The target is a very-long-chain 3-oxoacyl-CoA synthase from Mesangiospermae, a plant enzyme that helps extend fatty acids; the sequence shown may be one domain of it. The binder is a 69-residue minibinder.

Target sequence: MLHLCHTTRGLRRKYRCFAVQGSSGSLRTNITTLGPLVLPMSEQLLFFATLMARKLLKMKLKPYIPDFKLAFEHFCIHSGGRAVLDGLEKNLKLSDRHMEPSRMTLYRFGNTSNSSLWYELAYTEAVGRVKKGDRKWQIAFGSGFKCSSAVWKALRTINPAKEKNPWMNEIHQFPVEVPKVSTI

Starting design: DDSEEVRIKFKVNGRPATYAEDMEKEDAKKLKKKLKSMSDKERAKFVKKLLRDDFGVVNPNADVEVEVD

Predicted structure:
């Protein structure tokens, strides 16, 4: 519930955070809760218009998946494996750069449960990509069917040279190439 | 050291959510007192404004209910 926003006090001094607890079983429930809070109204209207066309006019349209890249500059996905990362990359149409913190954390540290959040957030800082006002979407898959989201907003531009960061001794070696499941 | 984590629990369209912010203890005390004095409608408007200002556009039709305590 608050555990995503409560990982460390140091994170909360650099970021403002809110968390949404998903109901059992789906990223979809997290998306439908987050969408009204973070997406531009144009995306919300397009989603609604497509939904109405499908339901009321019975048109054979693909469901519209909102472009969450309009709401977030950084994506931090911590899960137990590469297949989840590949699925989210495909479904949310994320770039290699968006996926980099999650993939590099999985490559370097594996599935580290509660530590994955800290390593992924630290990666975005260590590569020097966090600017004041940047929004991060952290997506956590827990035991059972629970999916939780946290939204982090940077209160300042992060200077990696001035912060304690587990990546700094080795960040120069990253990113490394990691095989993808998807593709051809 | 003089900071305190303020948490605001609320629901968005019936689903639980929590906002968290560190602030100075005196500001936290003032905010908690202010929230307790508000009506349910005022609290919902306050939280919607917080989320809009910090995180982007909030759908004005989103059903927000704020918990006190």
């Amino acid at each position: 519930m608050l555990h995503l926003c409560h990982t460390t006090r140091g994170l909360r001094r650099k970021y403002r955070c809110f968390a949404v607890q998903g109901s059992s079983g789906s990223l979809r429930t997290n998306i439908t809760t987050l969408g009204p809070l973070v997406l531009p109204m144009s995306e919300q209207l397009l989603f609604f218009a497509t939904l109405m066309a499908r339901k009321l006019l019975k048109m054979k349209l693909k469901p519209y998946i909102p472009d969450f890249k309009l709401a977030f500059e950084h994506f931090c996905i911590h899960s137990g494996g590469r297949a989840v990362l590949d699925g989210l990359e495909k479904n949310l149409k994320l770039s290699d750069r968006h996926m980099e913190p999650s993939r590099m954390t999985l490559y370097r540290f594996g599935n580290t449960s509660n530590s994955s959040l800290w390593y992924e957030l630290a990666y975005t800082e260590a590569v020097g990509r966090v600017k004041k006002g940047d929004r991060k979407w952290q997506i956590a898959f827990g035991s059972g069917f629970k999916c939780s989201s946290a939204v982090w907003k940077a209160l300042r531009t992060i200077n990696p040279a001035k912060e304690k960061n587990p990546w700094m001794n080795e960040i120069h070696q990253f990113p490394v190439e990691v095989p993808k499941v998807s593709t051809i | 050291d003089d900071s305190e984590e303020v948490r605001i629990k609320f629901k968005v369209n019936g689903r639980p959510a929590t906002y968290a912010e560190d602030m100075e203890k005196e500001d936290a005390k003032k905010l908690k007192k202010k929230l307790k004095s508000m009506s349910d409608k005022e609290r919902a408007k306050f939280v919607k404004k917080l989320l809009r200002d910090d995180f982007g556009v909030v759908n004005p039709n989103a059903d927000v209910e704020v918990e006190v305590d």

The structures and binding effects here are computed, not measured, and may be mistaken.

The binder meets the target mainly through two strands, its second helix and the loop after that helix. On strand 1, E5 pairs with the target's R12, R7 hydrogen-bonds to H6, and V12 rests on T33 and L37. On strand 2, backbone hydrogen bonds from P16, T18 and A20 reach the target's Q21, A19 and C17. R15 lies against T29 and T33, while E21 and D22 form salt bridges with R16 and R12. On helix 2, L51 covers F18 and L37, D54 pairs with R16, and F55 fills a pocket lined by R16, C17, F18, V151 and K153. In the loop, V57 touches M41, V58 touches L37, and N59 hydrogen-bonds to P36 and Q44. This design is the first reference. Each mutant is compared with the current reference and replaces it only if it is a better predicted binder.

### Mutant 1: R7K and D22H

The substitutions R7K and D22H, on strands 1 and 2 of the binder, are together predicted to be harmless, and the reference stays. R7 hydrogen-bonds to the target's H6, whereas K7 has little contact with it. D22 has a salt bridge with R12; H22 keeps touching R12 and adds a hydrogen bond to T7. That new polar contact may offset the lost charge pairing.

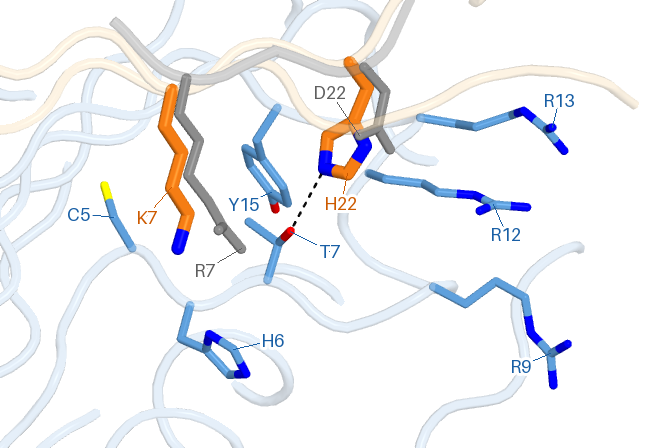
Close-up of R7K and D22H near target residues H6, T7 and R12, with the old side chains gray, the new ones orange and the target's residues blue. Here and below, any dashes link polar atoms that lie close in one sampled model; the discussion ignores those that don't recur across predictions.

### Mutant 2: R15N and L51P

With R15N on strand 2 and L51P on helix 2, the mutant is a poorer predicted binder, so the reference stays. In the reference, R15 lies along T29 and T33, and L51 covers F18 and L37. The model places neither new side chain dependably. Proline commonly disturbs a helix, which may contribute, but the pair cannot show which substitution matters more.

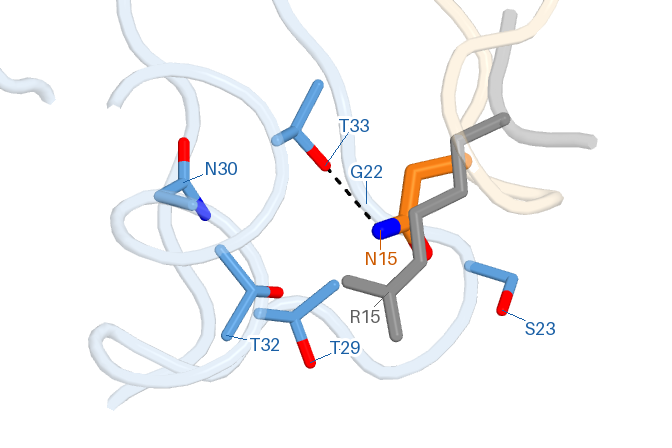
Close-up of R15N near target residues T29 and T33.

### Mutant 3: R15H and E21D

Next come R15H and E21D, both on strand 2. Computed binding stays about level, and the reference is kept. H15 still touches T29 and T33, as R15 does, and D21 still forms a salt bridge with R16, as E21 does. Aspartate is shorter than glutamate but carries the same charge, which probably explains why the pairing survives.

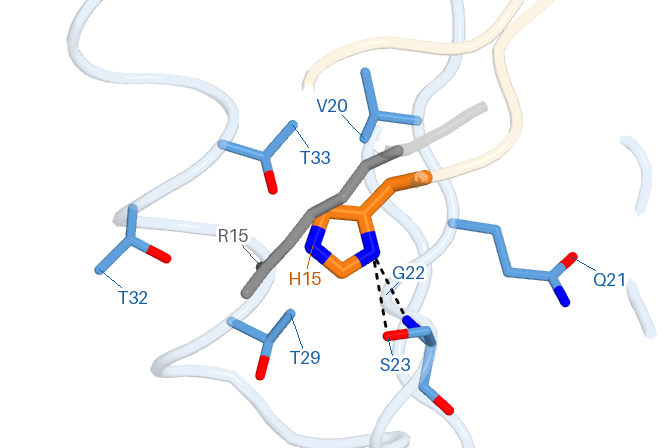
Close-up of R15H near target residues T29 and T33.

### Mutant 4: R7Q and V58F

R7Q changes strand 1 and V58F changes the loop after helix 2. The modelled interaction is about as strong as before, and the reference does not change. Q7 loses the hydrogen bond that R7 makes to H6. F58 remains against L37, as V58 does, which suits one nonpolar side chain replacing another. Elsewhere, the binder's D1 gains a salt bridge with the target's R9, possibly making up for the loss at position 7.

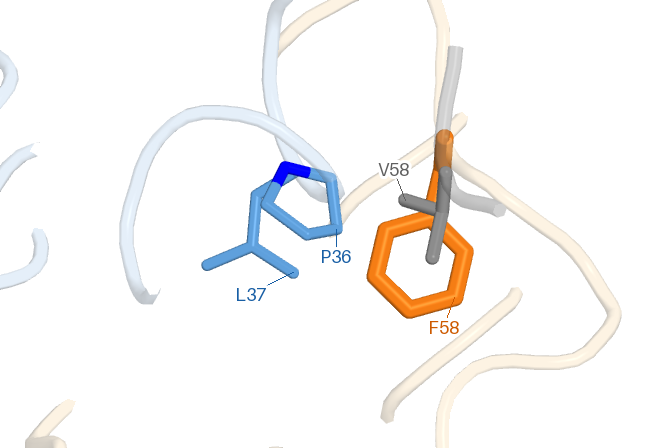
Close-up of V58F near target residues P36 and L37.

### Mutant 5: R15K and V58F

Here R15K joins V58F, and computed binding goes down; the reference remains. R15 normally touches T29 and T33, and V58 touches L37, but the model is unsure where either replacement sits. Lysine keeps the positive charge of arginine, and F58 is harmless beside R7Q, so the contacts do not explain this drop.

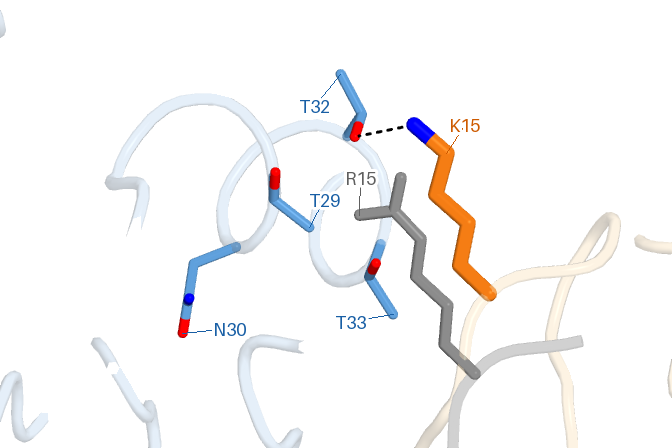
Close-up of R15K near target residues T29 and T33.

### Mutant 6: Y19M and F55A

Y19M on strand 2 and F55A on helix 2 are predicted to be harmful as a pair, and the reference stays. Y19 sits on the target's F18. F55 reaches R16, C17, F18, V151 and K153, and its backbone hydrogen-bonds to R135. The mutant's placement is uncertain. Alanine is far too small to replace phenylalanine's broad contact, a likely contributor, though Y19M may also matter.

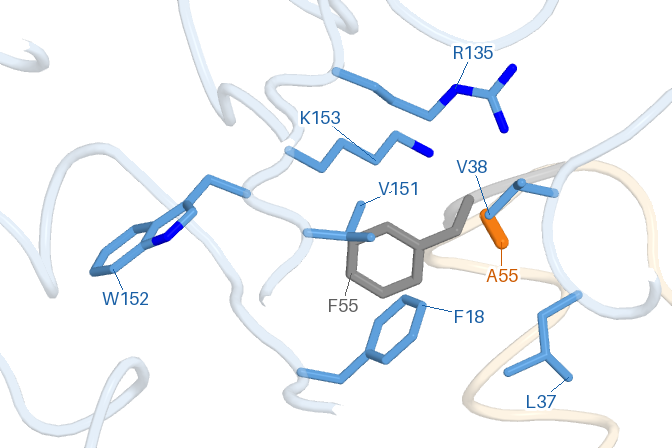
Close-up of F55A near target residues F18, R135, V151 and K153.

### Mutant 7: D1G and E5Q

D1G trims the binder's first residue and E5Q neutralizes an acid on strand 1. The mutant is an equally good predicted binder, so the reference holds. D1 has only slight contact with R13, and G1 has none that lasts. E5 forms a salt bridge with R12; Q5 gives that up, stays against R12, and hydrogen-bonds to the backbone of C5. The new hydrogen bond may compensate for the missing charge.

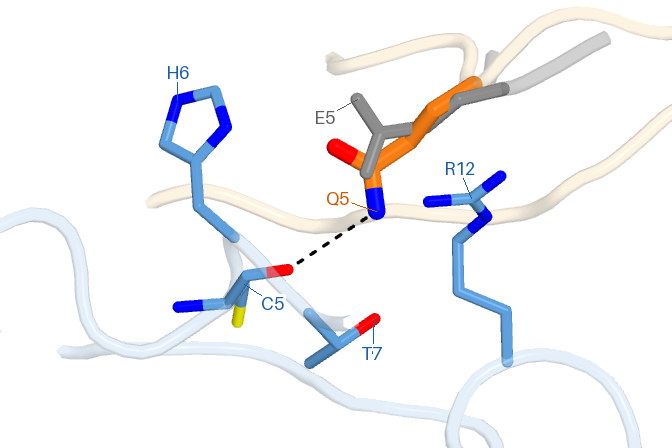
Close-up of E5Q near target residues C5 and R12.

### Mutant 8: R15Y and A17H

R15Y and A17H both enlarge or reshape side chains on strand 2, and the modelled interaction gets weaker. The reference is unchanged. R15 touches T29 and T33, while the small A17 fits against V20. Neither Y15 nor H17 has a reliable modelled position. Histidine is larger and more polar than alanine, so it may suit the spot beside V20 less well, but the two effects cannot be separated.

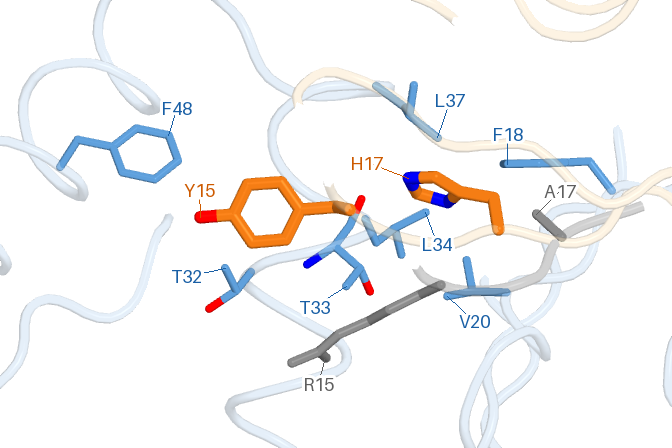
Close-up of R15Y and A17H near target residues V20, T32 and T33.

### Mutant 9: R15K and A20V

R15K returns, now with A20V, another strand 2 substitution. Together they are predicted to be neutral, leaving the reference in place. K15 keeps the contacts of R15 with T29 and T33. V20 keeps the backbone hydrogen bonding with C17 that A20 has, and its larger nonpolar side chain also reaches the target's C5. That extra contact brings no computed gain here.

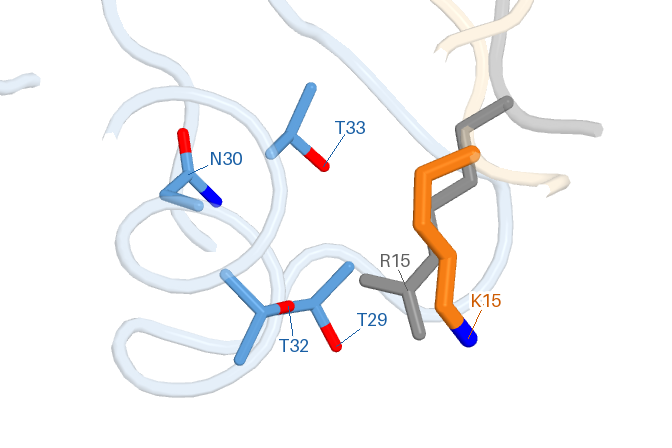
Close-up of R15K near target residues T29 and T33.

### Mutant 10: D54W and V58W

Two tryptophans arrive, D54W on helix 2 and V58W in the following loop. Computed binding is about the same, and the reference stays. D54 has a salt bridge with R16 and a backbone hydrogen bond to K153, while V58 rests on L37. Since the model cannot settle where either tryptophan lies, the contacts do not explain how the loss of an acid is tolerated.

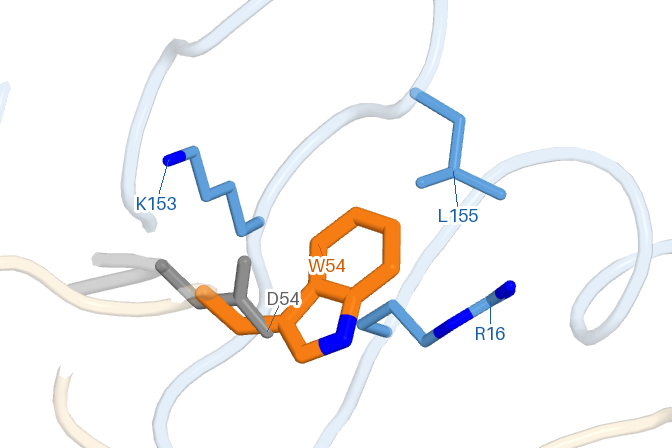
Close-up of D54W near target residues R16 and K153.

### Mutant 11: S3L and E5A

S3L and E5A both alter strand 1. They are predicted to be harmless overall, and the reference carries on. S3 has no lasting contact, whereas L3 lies against the target's R13. E5 loses its salt bridge with R12 when it becomes alanine, and A5 touches nothing steadily. The contact gained at position 3 may balance the one lost at position 5.

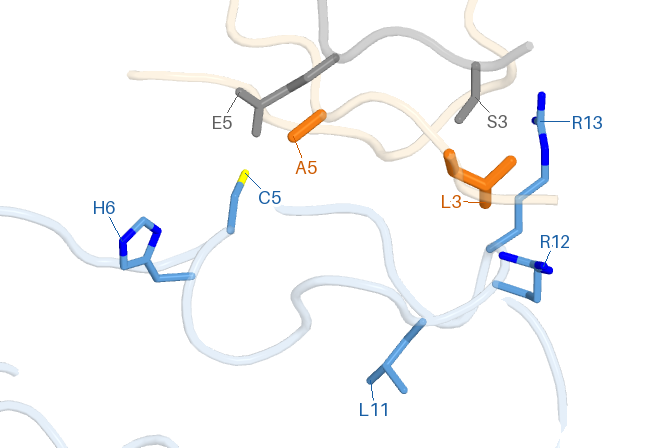
Close-up of S3L and E5A near target residues R12 and R13.

### Mutant 12: V12S and F55D

V12S on strand 1 and F55D on helix 2 make a poorer predicted binder, so the reference is retained. V12 covers T33 and L37, and F55 has its wide contact with R16, C17, F18, V151 and K153. The modelled position of the mutant is not dependable. Both substitutions replace nonpolar side chains with polar ones, which probably costs nonpolar contact, but their shares are unknown.

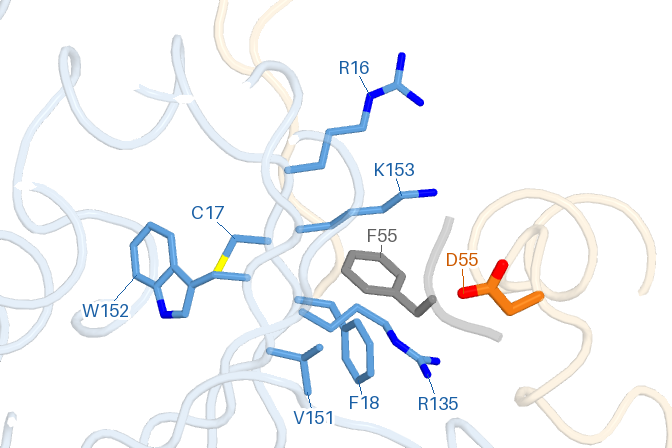
Close-up of F55D, with the variant laid onto the earlier design's pose, near target residues R16, F18, V151 and K153.

### Mutant 13: P16F and N59Q

P16F on strand 2 and N59Q in the loop leave the modelled interaction about as strong as it was. The reference stays. F16 keeps the backbone hydrogen bonding with Q21. Q59 still touches P36 but loses the hydrogen bonds that N59 makes to P36 and Q44. Nearby, V57 moves onto L37 and V58 onto M41, and D1 gains a salt bridge with R9. These rearrangements may cover the loss.

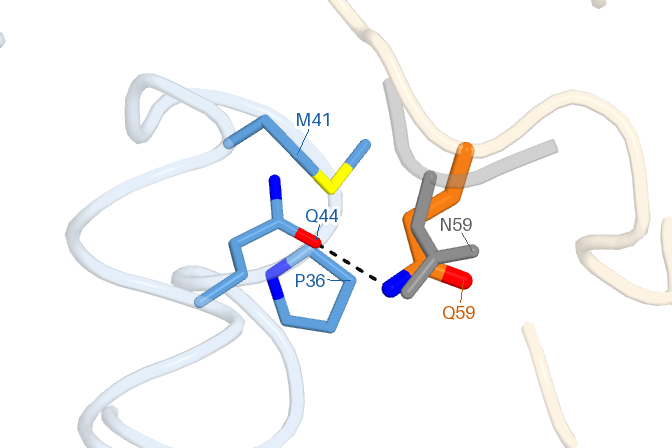
Close-up of N59Q near target residues P36 and Q44.

### Mutant 14: S3Y and A20V

S3Y on strand 1 is combined with A20V on strand 2, and the result is a better predicted binder. Both substitutions are carried forward in a new reference. S3 has no steady contact, but Y3 lies against R13. V20 keeps the backbone hydrogen bonding of A20 with C17 and adds contact with C5. The larger side chains probably help by covering more of the target, though A20V gives no gain beside R15K.

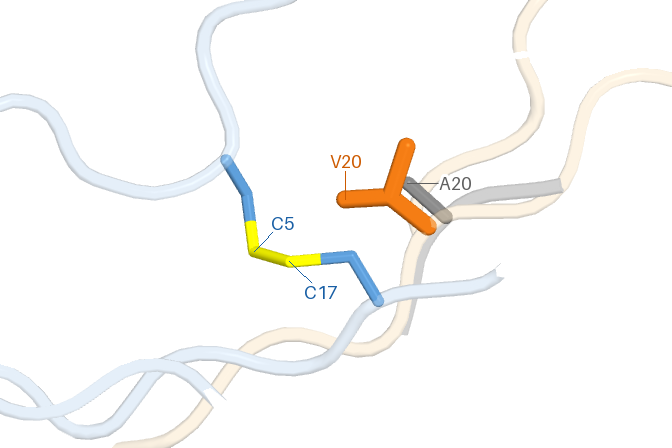
Close-up of A20V near target residues C5 and C17.

### Mutant 15: E5K and Y19F

E5K reverses a charge on strand 1, while Y19F removes a hydroxyl on strand 2. Together they are predicted to be harmful, and the reference from mutant 14 stays. E5 pairs with R12; K5 makes no lasting contact, as expected when two positive charges meet. F19 still covers F18. The binder also shifts, losing R7's hydrogen bond to the backbone of C5 and V12's contact with T33.

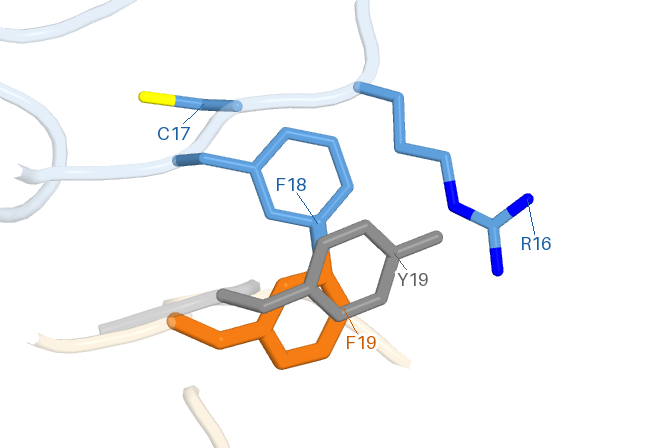
Close-up of Y19F near target residues R16, C17 and F18.

### Mutant 16: R15V and V57P

R15V on strand 2 and V57P in the loop make the modelled interaction much stronger, and both enter the reference. V15 keeps contact with T33 but leaves T29. P57 stays against L39 and P40, though V57's backbone hydrogen bonding with V38 disappears. Around them, D1 pairs with R9, Y19 touches R16 and V20 touches C17, while D54 loses its backbone hydrogen bond to K153 and N59 leaves M41. Nonpolar side chains may suit both spots, but the contacts do not fully explain so large a gain.

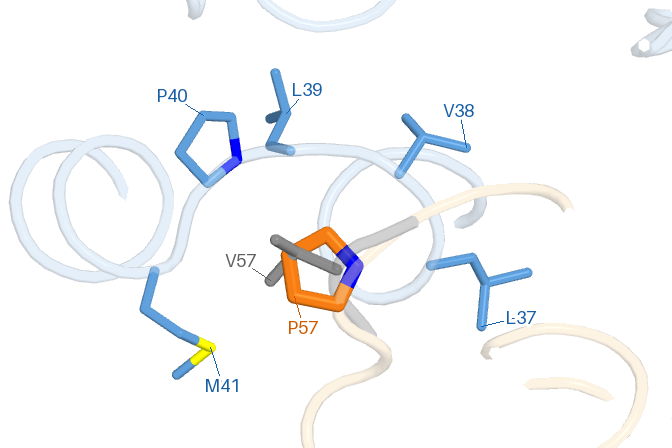
Close-up of V57P near target residues V38, L39 and P40.

### Mutant 17: E21D and A62V

E21D, on strand 2, comes back with A62V, in the loop near the binder's end. Computed binding goes up, and both substitutions join the reference. E21 pairs with R16; D21 pairs with both R13 and R16. A62 has only slight contact with P36, whereas the larger, nonpolar V62 rests on L37. P57 also gains contact with V38 and M41, and D54 regains its backbone hydrogen bond to K153. In exchange, E5 and D22 lose their salt bridges with R12. The added contacts may outweigh these losses, but the pair does not show which substitution matters.

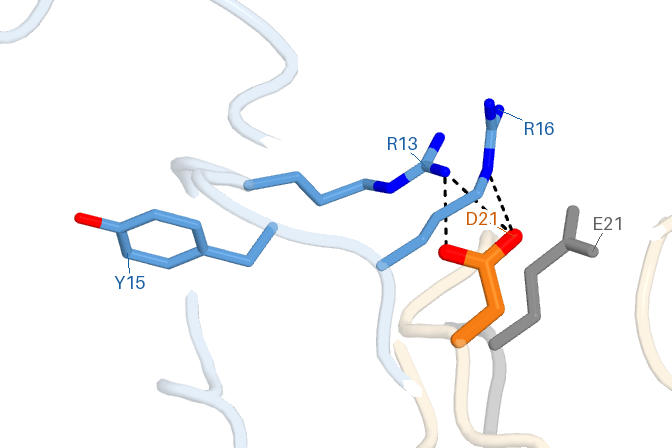
Close-up of E21D near target residues R13 and R16.

### Mutant 18: Y3H and T18V

Y3H on strand 1 and T18V on strand 2 are predicted to make little difference, so the reference from mutant 17 remains. H3 loses Y3's contact with R13. V18 keeps the backbone hydrogen bonding of T18 with A19. E5 recovers its salt bridge with R12 and Y19 its contact with F18, while P57 leaves V38 and V58 loses its backbone hydrogen bonding with L37. These gains and losses may roughly cancel.

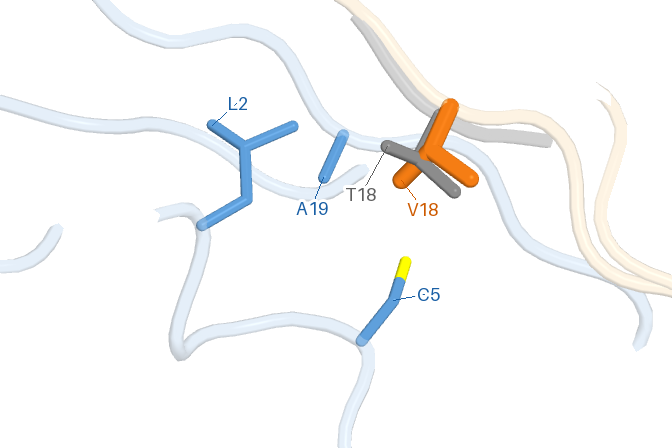
Close-up of T18V near target residues C5 and A19.

### The best design and what the target wants

The best design overall is the reference set by mutant 17. It carries S3Y, R15V, A20V, E21D, V57P and A62V, and is a far better predicted binder than the starting design.

Final design: DDYEEVRIKFKVNGVPATYVDDMEKEDAKKLKKKLKSMSDKERAKFVKKLLRDDFGPVNPNVDVEVEVD

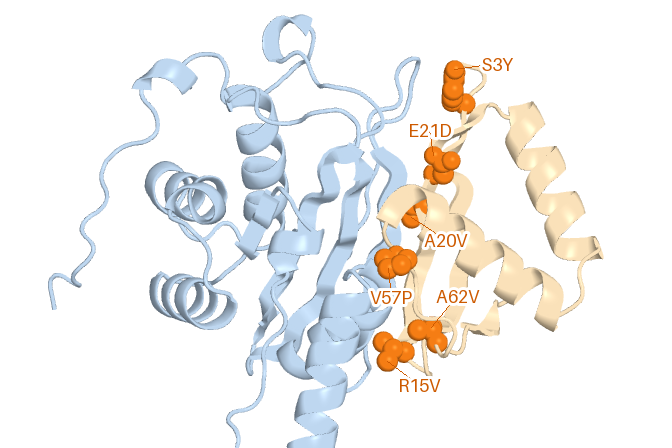
The whole final complex, with the target pale blue, the binder pale orange, and the side chains that differ from the start shown as orange spheres.

The predictions favor a binder that answers two features of this target: a group of arginines and a nonpolar surface. Near R13 and R16, an acid at position 21 fits well, and aspartate keeps the R16 salt bridge both times it is tried. An acid at 54 also pairs with R16 and, in the final design, K153, though tryptophan there is tolerated in one uncertain model. At position 5, glutamate, glutamine and alanine all appear acceptable. Lysine is best avoided because it faces R12, although its one test also includes Y19F.

The nonpolar surface includes F18, T33, L37 and the stretch from V38 to M41. The predictions favor keeping a large aromatic at 55, since alanine and aspartate both appear in weaker mutants, each with a second substitution. Leucine at 51 and valine at 12 look worth keeping on similar, paired evidence. Proline at 57 and valine at 62 belong to improved pairs, so their separate value is unproven.

Position 15 needs care: valine appears in the largest gain, histidine is neutral, lysine varies with its partner, and asparagine and tyrosine occur only in weaker pairs. At position 20, valine keeps the backbone hydrogen bonding and adds contact, with a neutral or better result. At position 3, tyrosine reaches R13 and belongs to an improved pair, but leucine and histidine occur in neutral ones. The safest plan is to keep the strand 2 backbone hydrogen bonds, place acids near the arginines, fill the nonpolar surface, and test the paired substitutions one at a time.